Side-chain chemistry in a minibinder for FliW

The flagellar assembly factor FliW from Desulfovibrionales poses a mixed chemical problem. A binder has to cover hydrophobic side chains, pair with exposed backbone and accommodate the charged residues scattered among them. Here a 64-residue minibinder is mutated, and each variant is compared with the best design so far. All structures and effects are computed predictions, with no binding measurements behind them.

Target sequence: MDQTEQKKVDTRLGQFILEEDKSIHFPRGLIGMERFKEFALLQIKPDSPFLLLQSLDDSRLGLLVADPFSFIREFEVRLSSVEENVLQVEDKKDLAIMVTVSIPSGNPESATLNLSGPIVINSKKKLGLQSVQAEPGTRSRVLLSELKSVPDHSDITHL

Starting binder: RPFESENGKEIILDLEDFIELGRRKVKDPVKAAREFLEALKKILREDGDNPEKFSYDFPFYDKN

This is the structural model for those sequences.
């Protein structure tokens, strides 16, 4: 099919027209919000590591998300074979990893990342899921204020 | 104009562009969060909403 379908989407940021290939399908939804299966990624500020993952099913619902690799050098996500099948993984280079962000009381000094429930998206298939990381020591509330600048050390490949 | 923010940039981000953004380190994570929150509140005000009605906790929603 050559034509890209478009639809109007209402959000708290206004109404926009979404091309079909910009939606991300979560076959199992998100943890605690399983009925919400369709999302779009919104860039609120250019060059920001933070984004809004907007529900396409409920205009009032979104998640603040971030790329964990902008803050944390050594972060690994392990997927089960079931999760790999849900995402239809063919090449791990196609996977995008996000973590949810909380800014309690709107105070950036208190902002945290949830590293225990990363959102993993196959960028080619536009399929996503939220994976529970059961590894000991994986933290669900990591303060941004505790994160150090990562050294610019190009000979380290995230080992 | 549903596709443009006040700064004129397209609001919907391709996933491929997101992967590229993740290769940049952030020098001051709290400052980055502050700037993002300020940008989000500005867009909400421009759409006629009151940013103080929203929870910026998880999930982002209208608290009433």
């Amino acid at each position: 099919m050559d034509q890209t379908e478009q639809k109007k989407v209402d959000t708290r940021l206004g109404q926009f027209i979404l091309e079909e290939d910009k939606s991300i399908h979560f076959p199992r939804g998100l943890i605690g919000m399983e009925r919400f299966k369709e999302f779009a990624l919104l860039q609120i500020k250019p060059d920001s590591p933070f984004l809004l993952l907007q529900s396409l099913d409920d205009s009032r619902l979104g998640l603040l998300v971030a790329d964990p690799f902008s803050f944390i050098r050594e972060f690994e996500v392990r997927l089960s074979s079931v999760e790999e099948n849900v995402l239809q993984v063919e090449d791990k280079k196609d996977l995008a990893i996000m973590v949810t962000v909380s800014i309690p009381s709107g105070n950036p000094e208190s902002a945290t990342l949830n590293l225990s429930g990363p959102i993993v998206i196959n960028s080619k298939k536009k399929l996503g899921l939220q994976s529970v990381q059961a590894e000991p020591g994986t933290r669900s509330r990591v303060l941004l204020s505790e994160l150090k600048s990562v050294p610019d050390h190009s000979d380290i490949t995230h080992l | 104009r549903p596709f443009e923010s006040e700064n004129g940039k397209e609001i919907i981000l391709d996933l491929e562009d997101f992967i590229e953004l993740g290769r940049r380190k952030v020098k001051d994570p709290v400052k980055a969060a502050r700037e993002f929150l300020e940008a989000l509140k500005k867009i909400l005000r421009e759409d006629g909403d009151n940013p103080e009605k929203f929870s910026y906790d998880f999930p982002f929603y209208d608290k009433n």

1. Val30Leu lengthens a side chain in the binder's second helix that rests against target Pro108, Glu109, Leu144 and Ser145. The variant shows essentially unchanged predicted binding. Leucine keeps only Glu109 and Ser145, so its extra carbon seems to add nothing, and valine stays.

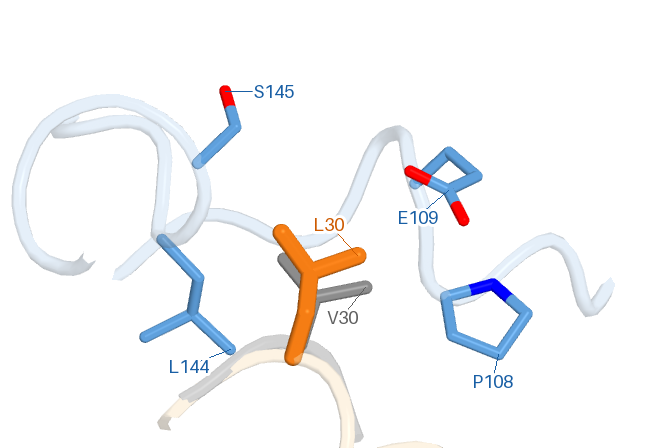
Val30Leu beside target Pro108, Glu109, Leu144 and Ser145, with the old side chain gray, the new one orange and target residues blue. Only one of the repeated predictions is pictured each time, with dashes for its possible hydrogen bonds; a bond that most other predictions lack is treated as absent in the text.

2. Leu37Met, further along that helix, replaces a residue touching target Gly106 and Pro108. The variant is predicted to bind about as well as the starting design. Methionine shifts to target Ile103 while binder Tyr56 picks up Gly106, apparently an even trade, and the mutation is not kept.

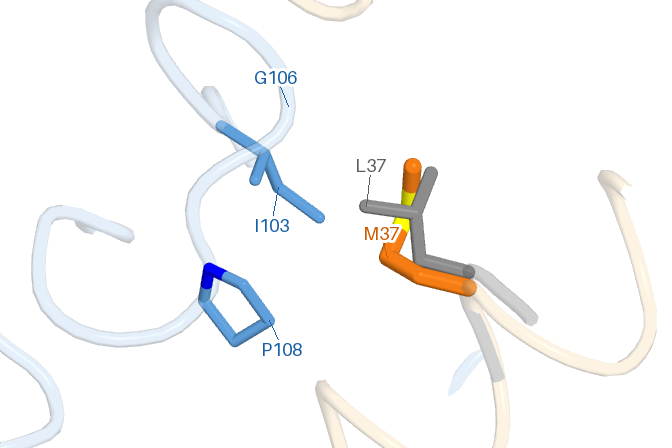
Leu37Met with target Ile103, Gly106 and Pro108.

3. Phe54Leu removes a binder loop ring that lies against target Arg12. There is reason to expect binding to be neither stronger nor weaker. Leucine meets the same arginine, suggesting that this contact does not require an aromatic ring. Phenylalanine remains.

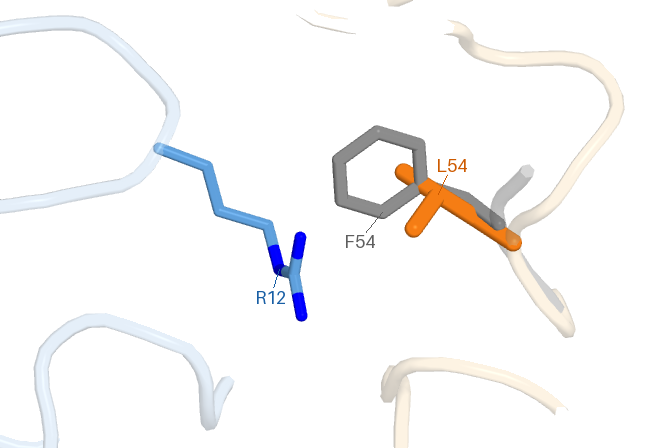
Phe54Leu with target Arg12.

4. Asp62Leu removes a charge near the binder's C terminus, where aspartate forms a salt bridge with target Arg12. Predicted binding shows little change. Leucine still touches Arg12, and binder Lys25 gains target Ser70. The bridge may be worth little, as is common for ion pairs exposed to water. Aspartate stays.

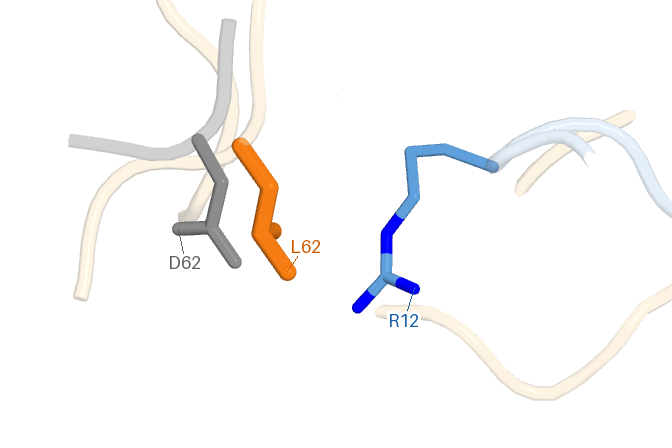
Asp62Leu with target Arg12.

5. Phe3Arg/Ile12Leu/Phe58Tyr alters three binder regions. Phe3 has no steady partner, strand residue Ile12 touches target Phe16, Leu18 and Lys22, and loop residue Phe58 touches target Met33, Leu63 and Thr100. The variant is expected to bind about as well as the starting design and is set aside. Arg3 remains unengaged, Leu12 meets target Leu18 and Leu42, and Tyr58 loses Met33. The individual effects could be small or could cancel.

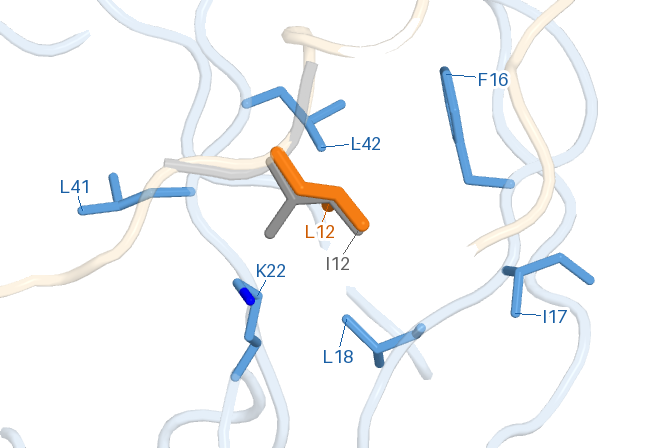
Ile12Leu with target Phe16, Leu18, Lys22 and Leu42.

6. Val26Tyr/Ala33Tyr/Pro59Tyr introduces three large rings. In the binder's loops, Val26 touches target Pro49 and Phe71 and pairs with the Ser70 backbone, while Pro59 touches target Leu61. Helical Ala33 faces target Phe50. There is reason to expect weaker binding, and the set is dropped. Tyr26 and Tyr33 reach additional partners, but Tyr59 only grazes the target, and binder Val30, Leu37 and Leu40 lose contacts. Added bulk may displace the second helix, though no single mutation can be blamed.

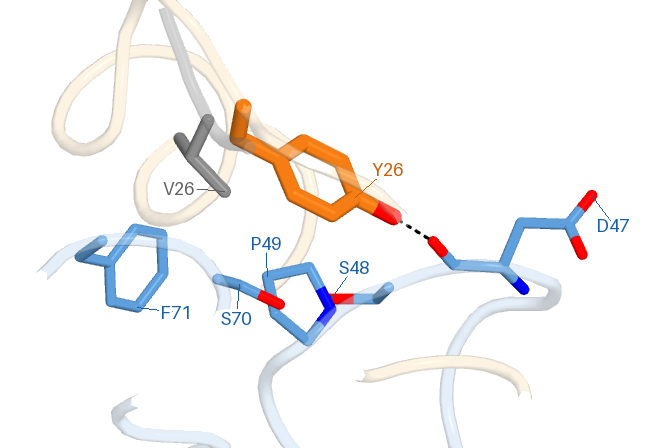
Val26Tyr with target Asp47, Pro49, Ser70 and Phe71.

7. Phe3Tyr adds a hydroxyl to a ring in the binder's N-terminal loop that has no lasting target contact. The variant shows much the same predicted binding. Tyrosine also finds no partner, which probably explains the result, and it is not retained.

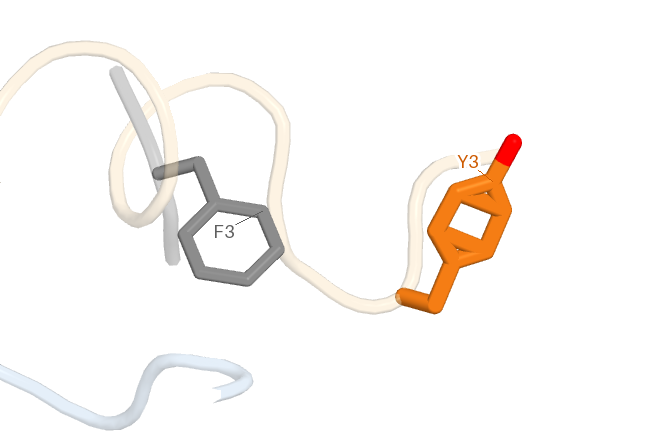
Phe3Tyr, with the old binder overlaid on the new pose and no target residue near enough to draw.

8. Pro2His changes the neighboring binder residue, which likewise lacks a steady partner. The variant is predicted to bind about as avidly as the starting design. Histidine brushes target Gln15, presumably too lightly to matter, and proline stays.

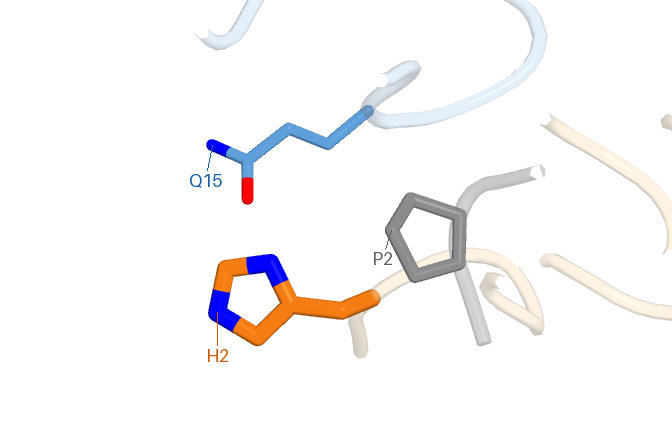
Pro2His with target Gln15, the old binder overlaid on the new pose.

9. Phe36Asp puts a carboxylate in the binder's second helix, where the ring sits among target Ile44, Phe50, Leu51 and Leu64. There is reason to expect that this weakens binding. Aspartate hydrogen bonds to target Ser48 but keeps only Phe50 of the old partners. That bond probably cannot repay the lost packing and the cost of placing a charge in hydrophobic surroundings. Phenylalanine is kept.

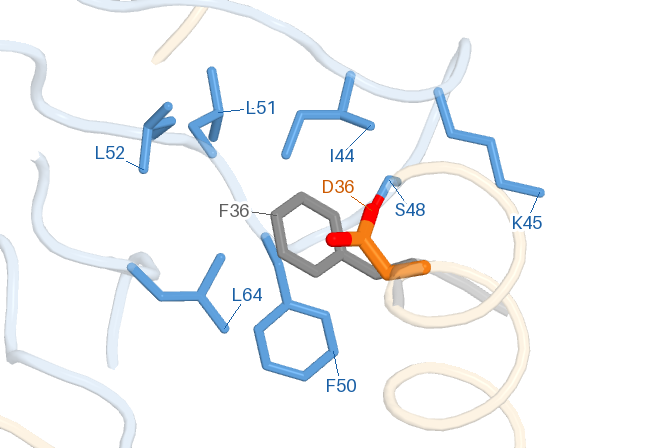
Phe36Asp with target Ile44, Ser48, Phe50, Leu51 and Leu64.

10. Ile11Ala/Leu37Ile/Asp49Tyr spans the binder's strand, second helix and following loop. Ile11 pairs with the backbone of target Gln43, Leu37 touches target Gly106 and Pro108, and Asp49 grazes target Arg12. The variant shows improved predicted binding and becomes the best design so far. Ala11 preserves the backbone bond, Ile37 meets target Ile103, and Tyr49 lies against Arg12. Binder Tyr61 also gains a hydrogen bond to target Arg60. Aromatic rings pair well with arginine, so Tyr49 may contribute, but the gain belongs to the whole set.

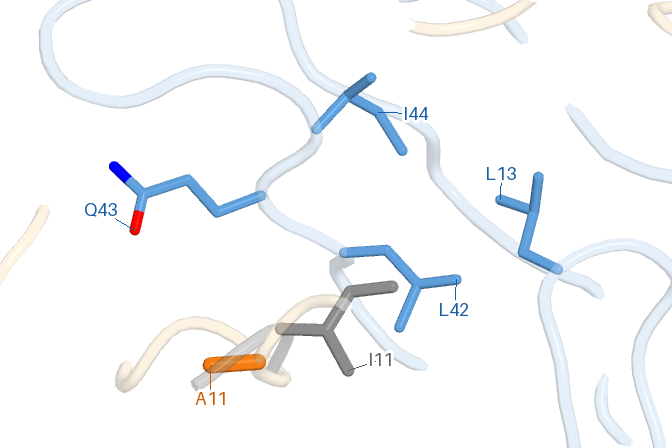
Ile11Ala with target Leu13, Leu42, Gln43 and Ile44.

11. Tyr49Glu exchanges the binder ring lying against target Arg12 for an acid. The variant is predicted to bind less avidly than the best design so far. Glutamate forms a salt bridge with Arg12, while binder Tyr61 loses its hydrogen bond to target Arg60. A broad ring seems to serve better here than an opposite charge, which is costly to strip of water. Tyrosine stays.

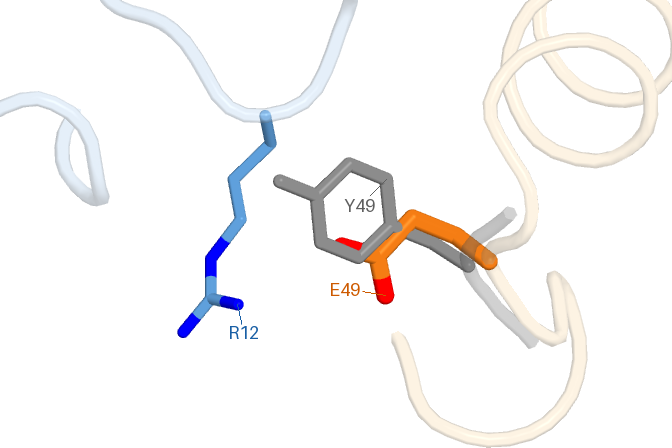
Tyr49Glu with target Arg12.

12. Pro29Met/Phe60Met/Asp62Gln changes the binder's second helix and C-terminal loop. Pro29 touches target Phe71, Leu144, Leu147 and Lys148; Phe60 touches target Leu52, Gly62 and Leu64; and Asp62 bonds to target Arg12 and the Arg60 backbone. There is reason to expect much weaker binding, and the set is rejected. Met29 remains well surrounded, but Met60 loses packing against Gly62 and Leu64 while reaching Arg12, and Gln62 loses both bonds. A loosened C-terminal loop is plausible, although losing proline's rigidity could also matter.

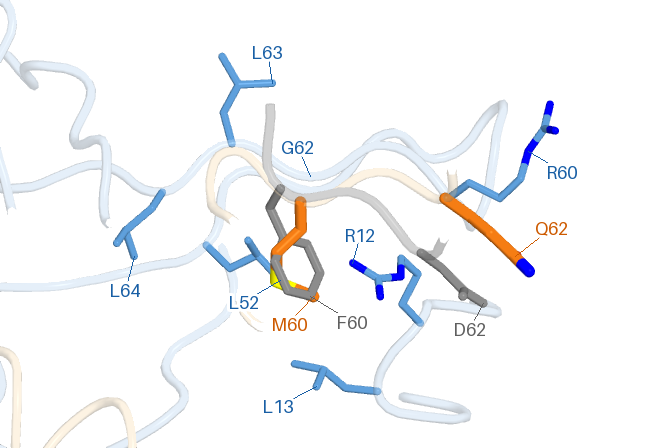
Phe60Met/Asp62Gln with target Arg12, Leu52, Arg60, Gly62 and Leu64.

13. Leu40Trp enlarges a residue of the binder's second helix that contacts target Leu13 and Ile44. The variant shows reduced predicted binding. Tryptophan keeps both partners, but binder Phe36 loses target Leu51 and binder Leu44 loses target Arg12. The indole probably disturbs the seating of its helical neighbors, and leucine is retained.

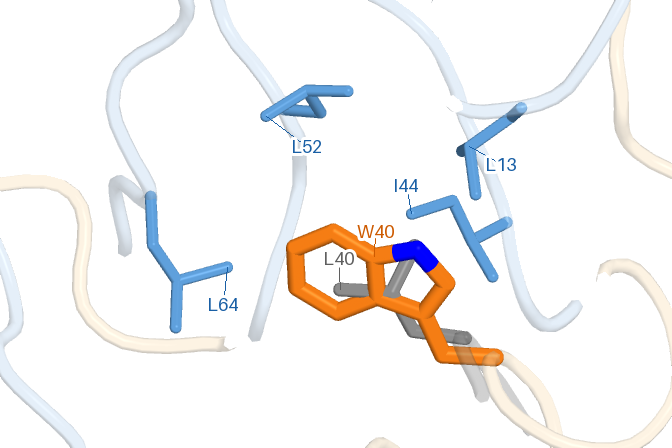
Leu40Trp with target Leu13, Ile44, Leu52 and Leu64.

14. Glu10Phe replaces an acid just before the binder's strand that only skims target Phe16 and Gln43. The variant is predicted to bind more avidly than the best design so far, and takes its place. The ring settles among target Leu13, Gly14, Phe16, Leu42 and Ile44, while binder Glu6 and Asn7 gain hydrogen bonds to the target backbone. Covering this hydrophobic patch probably also anchors the N-terminal loop.

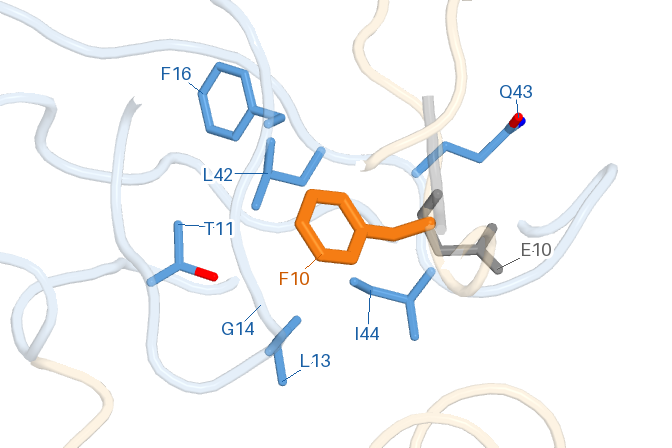
Glu10Phe with target Leu13, Gly14, Phe16, Leu42 and Ile44.

15. Leu21Met/Lys27Arg/Lys41Glu alters both binder helices and their connecting loop. Leu21 touches target Asp47 and Leu51, the Lys27 backbone bonds to target Ser149, and Lys41 grazes target Gly106. There is reason to expect weaker binding, so none is carried forward. Met21 makes only glancing contact, and Arg27 and Glu41 have no steady partners. Lost packing and hydrogen bonding may explain the decline, but the mutations' shares are unknown.

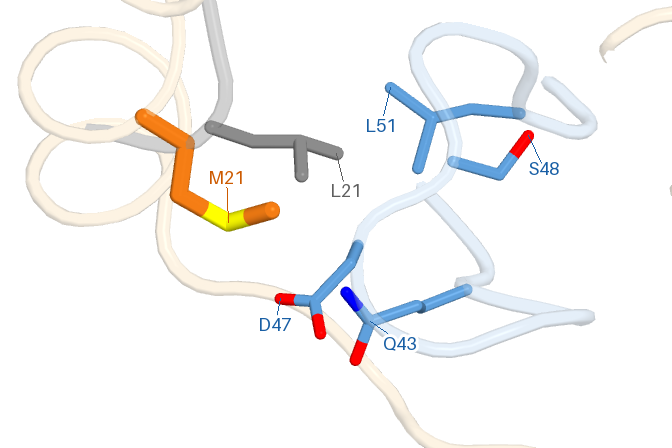
Leu21Met with target Gln43, Asp47, Ser48 and Leu51.

16. Phe3Gln places an amide in the binder's N-terminal loop, where the ring now touches target Glu19. The variant shows improved predicted binding and becomes the best design so far. Glutamine keeps that contact and hydrogen bonds to the backbone of target Ile17, while the binder's Arg1 backbone bonds to target Lys22. The amide appears well placed for this exposed backbone. The variants with arginine or tyrosine here made little difference, but were tried before position 3 lay against the target.

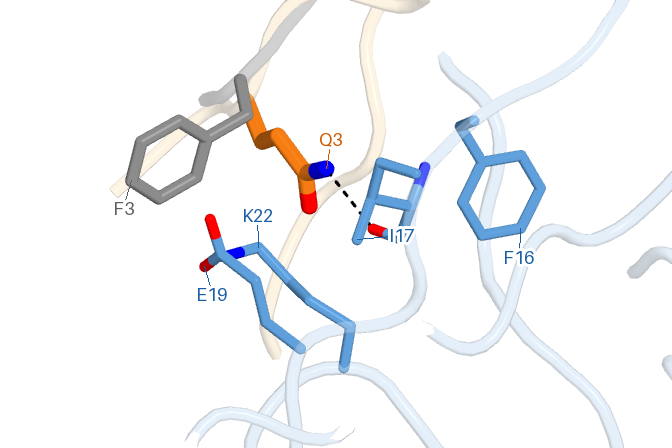
Phe3Gln with target Phe16, Ile17, Glu19 and Lys22.

17. Ala33Leu/Arg34Phe/Phe60Trp changes the binder's second helix and C-terminal loop. Ala33 touches target Phe50, Arg34 touches target Pro108 and forms a salt bridge with Glu109, and Phe60 contacts target Leu52, Gly62 and Leu64. The variant is expected to bind less avidly than the best design so far and is discarded. Leu33 gains partners, but Phe34 cannot make the bridge, and Trp60 keeps only Leu52, losing the backbone bond to Gly62. Either loss, or crowding at position 33, could be responsible.

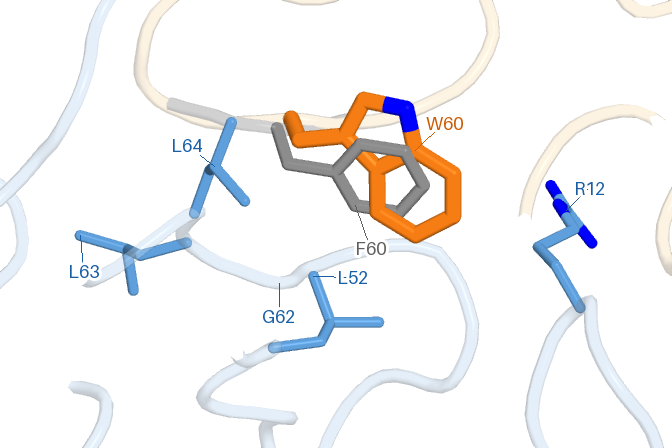
Phe60Trp with target Leu52, Gly62 and Leu64.

18. Asp62Glu lengthens the binder acid that bridges to target Arg12 and pairs, backbone to backbone, with target Arg60. There is reason to expect neither stronger nor weaker binding. Glutamate keeps only the salt bridge. Together with the leucine variant, this suggests a fairly tolerant position. Aspartate remains.

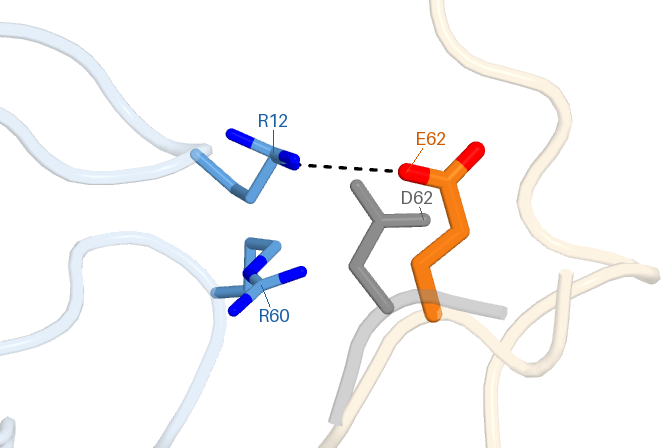
Asp62Glu with target Arg12 and Arg60.

19. Gln3Trp replaces the binder amide that bonds to the target's Ile17 backbone and touches Glu19. The variant shows reduced predicted binding. Tryptophan moves to target Gln43, Ile44, Lys45 and Pro46, and binder Arg1 loses its bond to target Lys22. The new packing apparently fails to make up for the loop's lost hydrogen bonds, so glutamine stays.

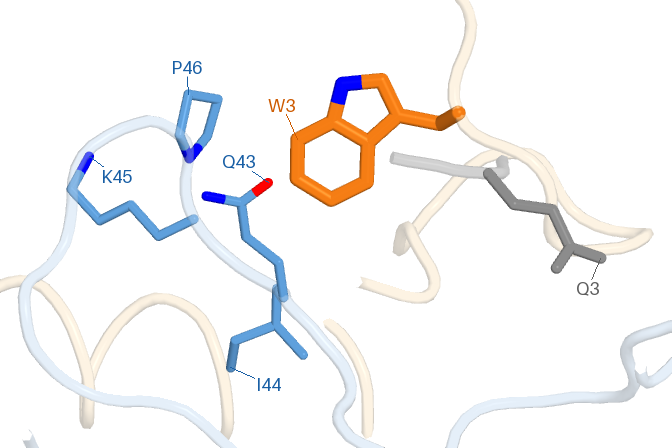
Gln3Trp with target Gln43, Ile44, Lys45 and Pro46, the old binder overlaid on the new pose.

The best design overall is variant 16, which carries Phe3Gln/Glu10Phe/Ile11Ala/Leu37Ile/Asp49Tyr. It is predicted to bind far better than the starting design, and its interface is modelled with confidence.

Final binder: RPQESENGKFAILDLEDFIELGRRKVKDPVKAAREFIEALKKILREDGYNPEKFSYDFPFYDKN

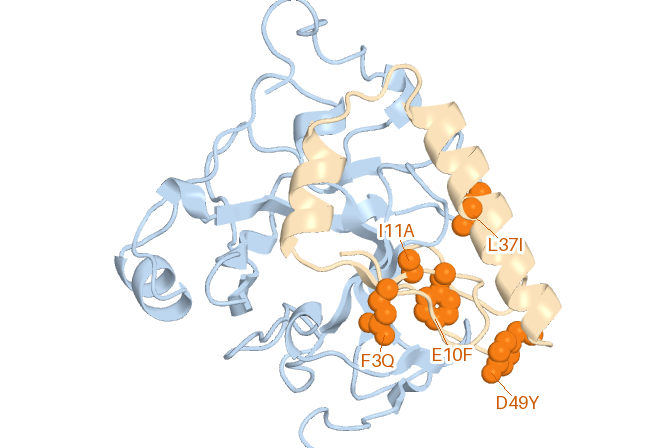
The final complex, with the target pale blue, the binder pale orange and side chains that differ from the start as orange spheres.

The predictions favor a binder that covers FliW's hydrophobic patches with side chains of matching size. The clearest cases are phenylalanine at binder positions 10 and 36, and leucine in preference to tryptophan at 40. Binder Leu15 and Phe18 also pack extensively, though neither was varied. Facing the target's polar groups, the preferred binder residues are glutamine at 3, for the Ile17 backbone, and tyrosine at 49, for Arg12. Binder Ala11 and Ile37 are supported only as part of a combination, as is keeping Leu21, Pro29, Ala33, Arg34 and Phe60.

The favored design also pairs backbone with backbone through binder positions 6, 11, 13, 26, 56, 60 and 62, while positions 30, 54 and 62 tolerate the single substitutions tried. The predictions argue against an acid at 10, 36 or 49, and against tryptophan at 3 or 40, where a larger ring comes at the expense of contacts already in place.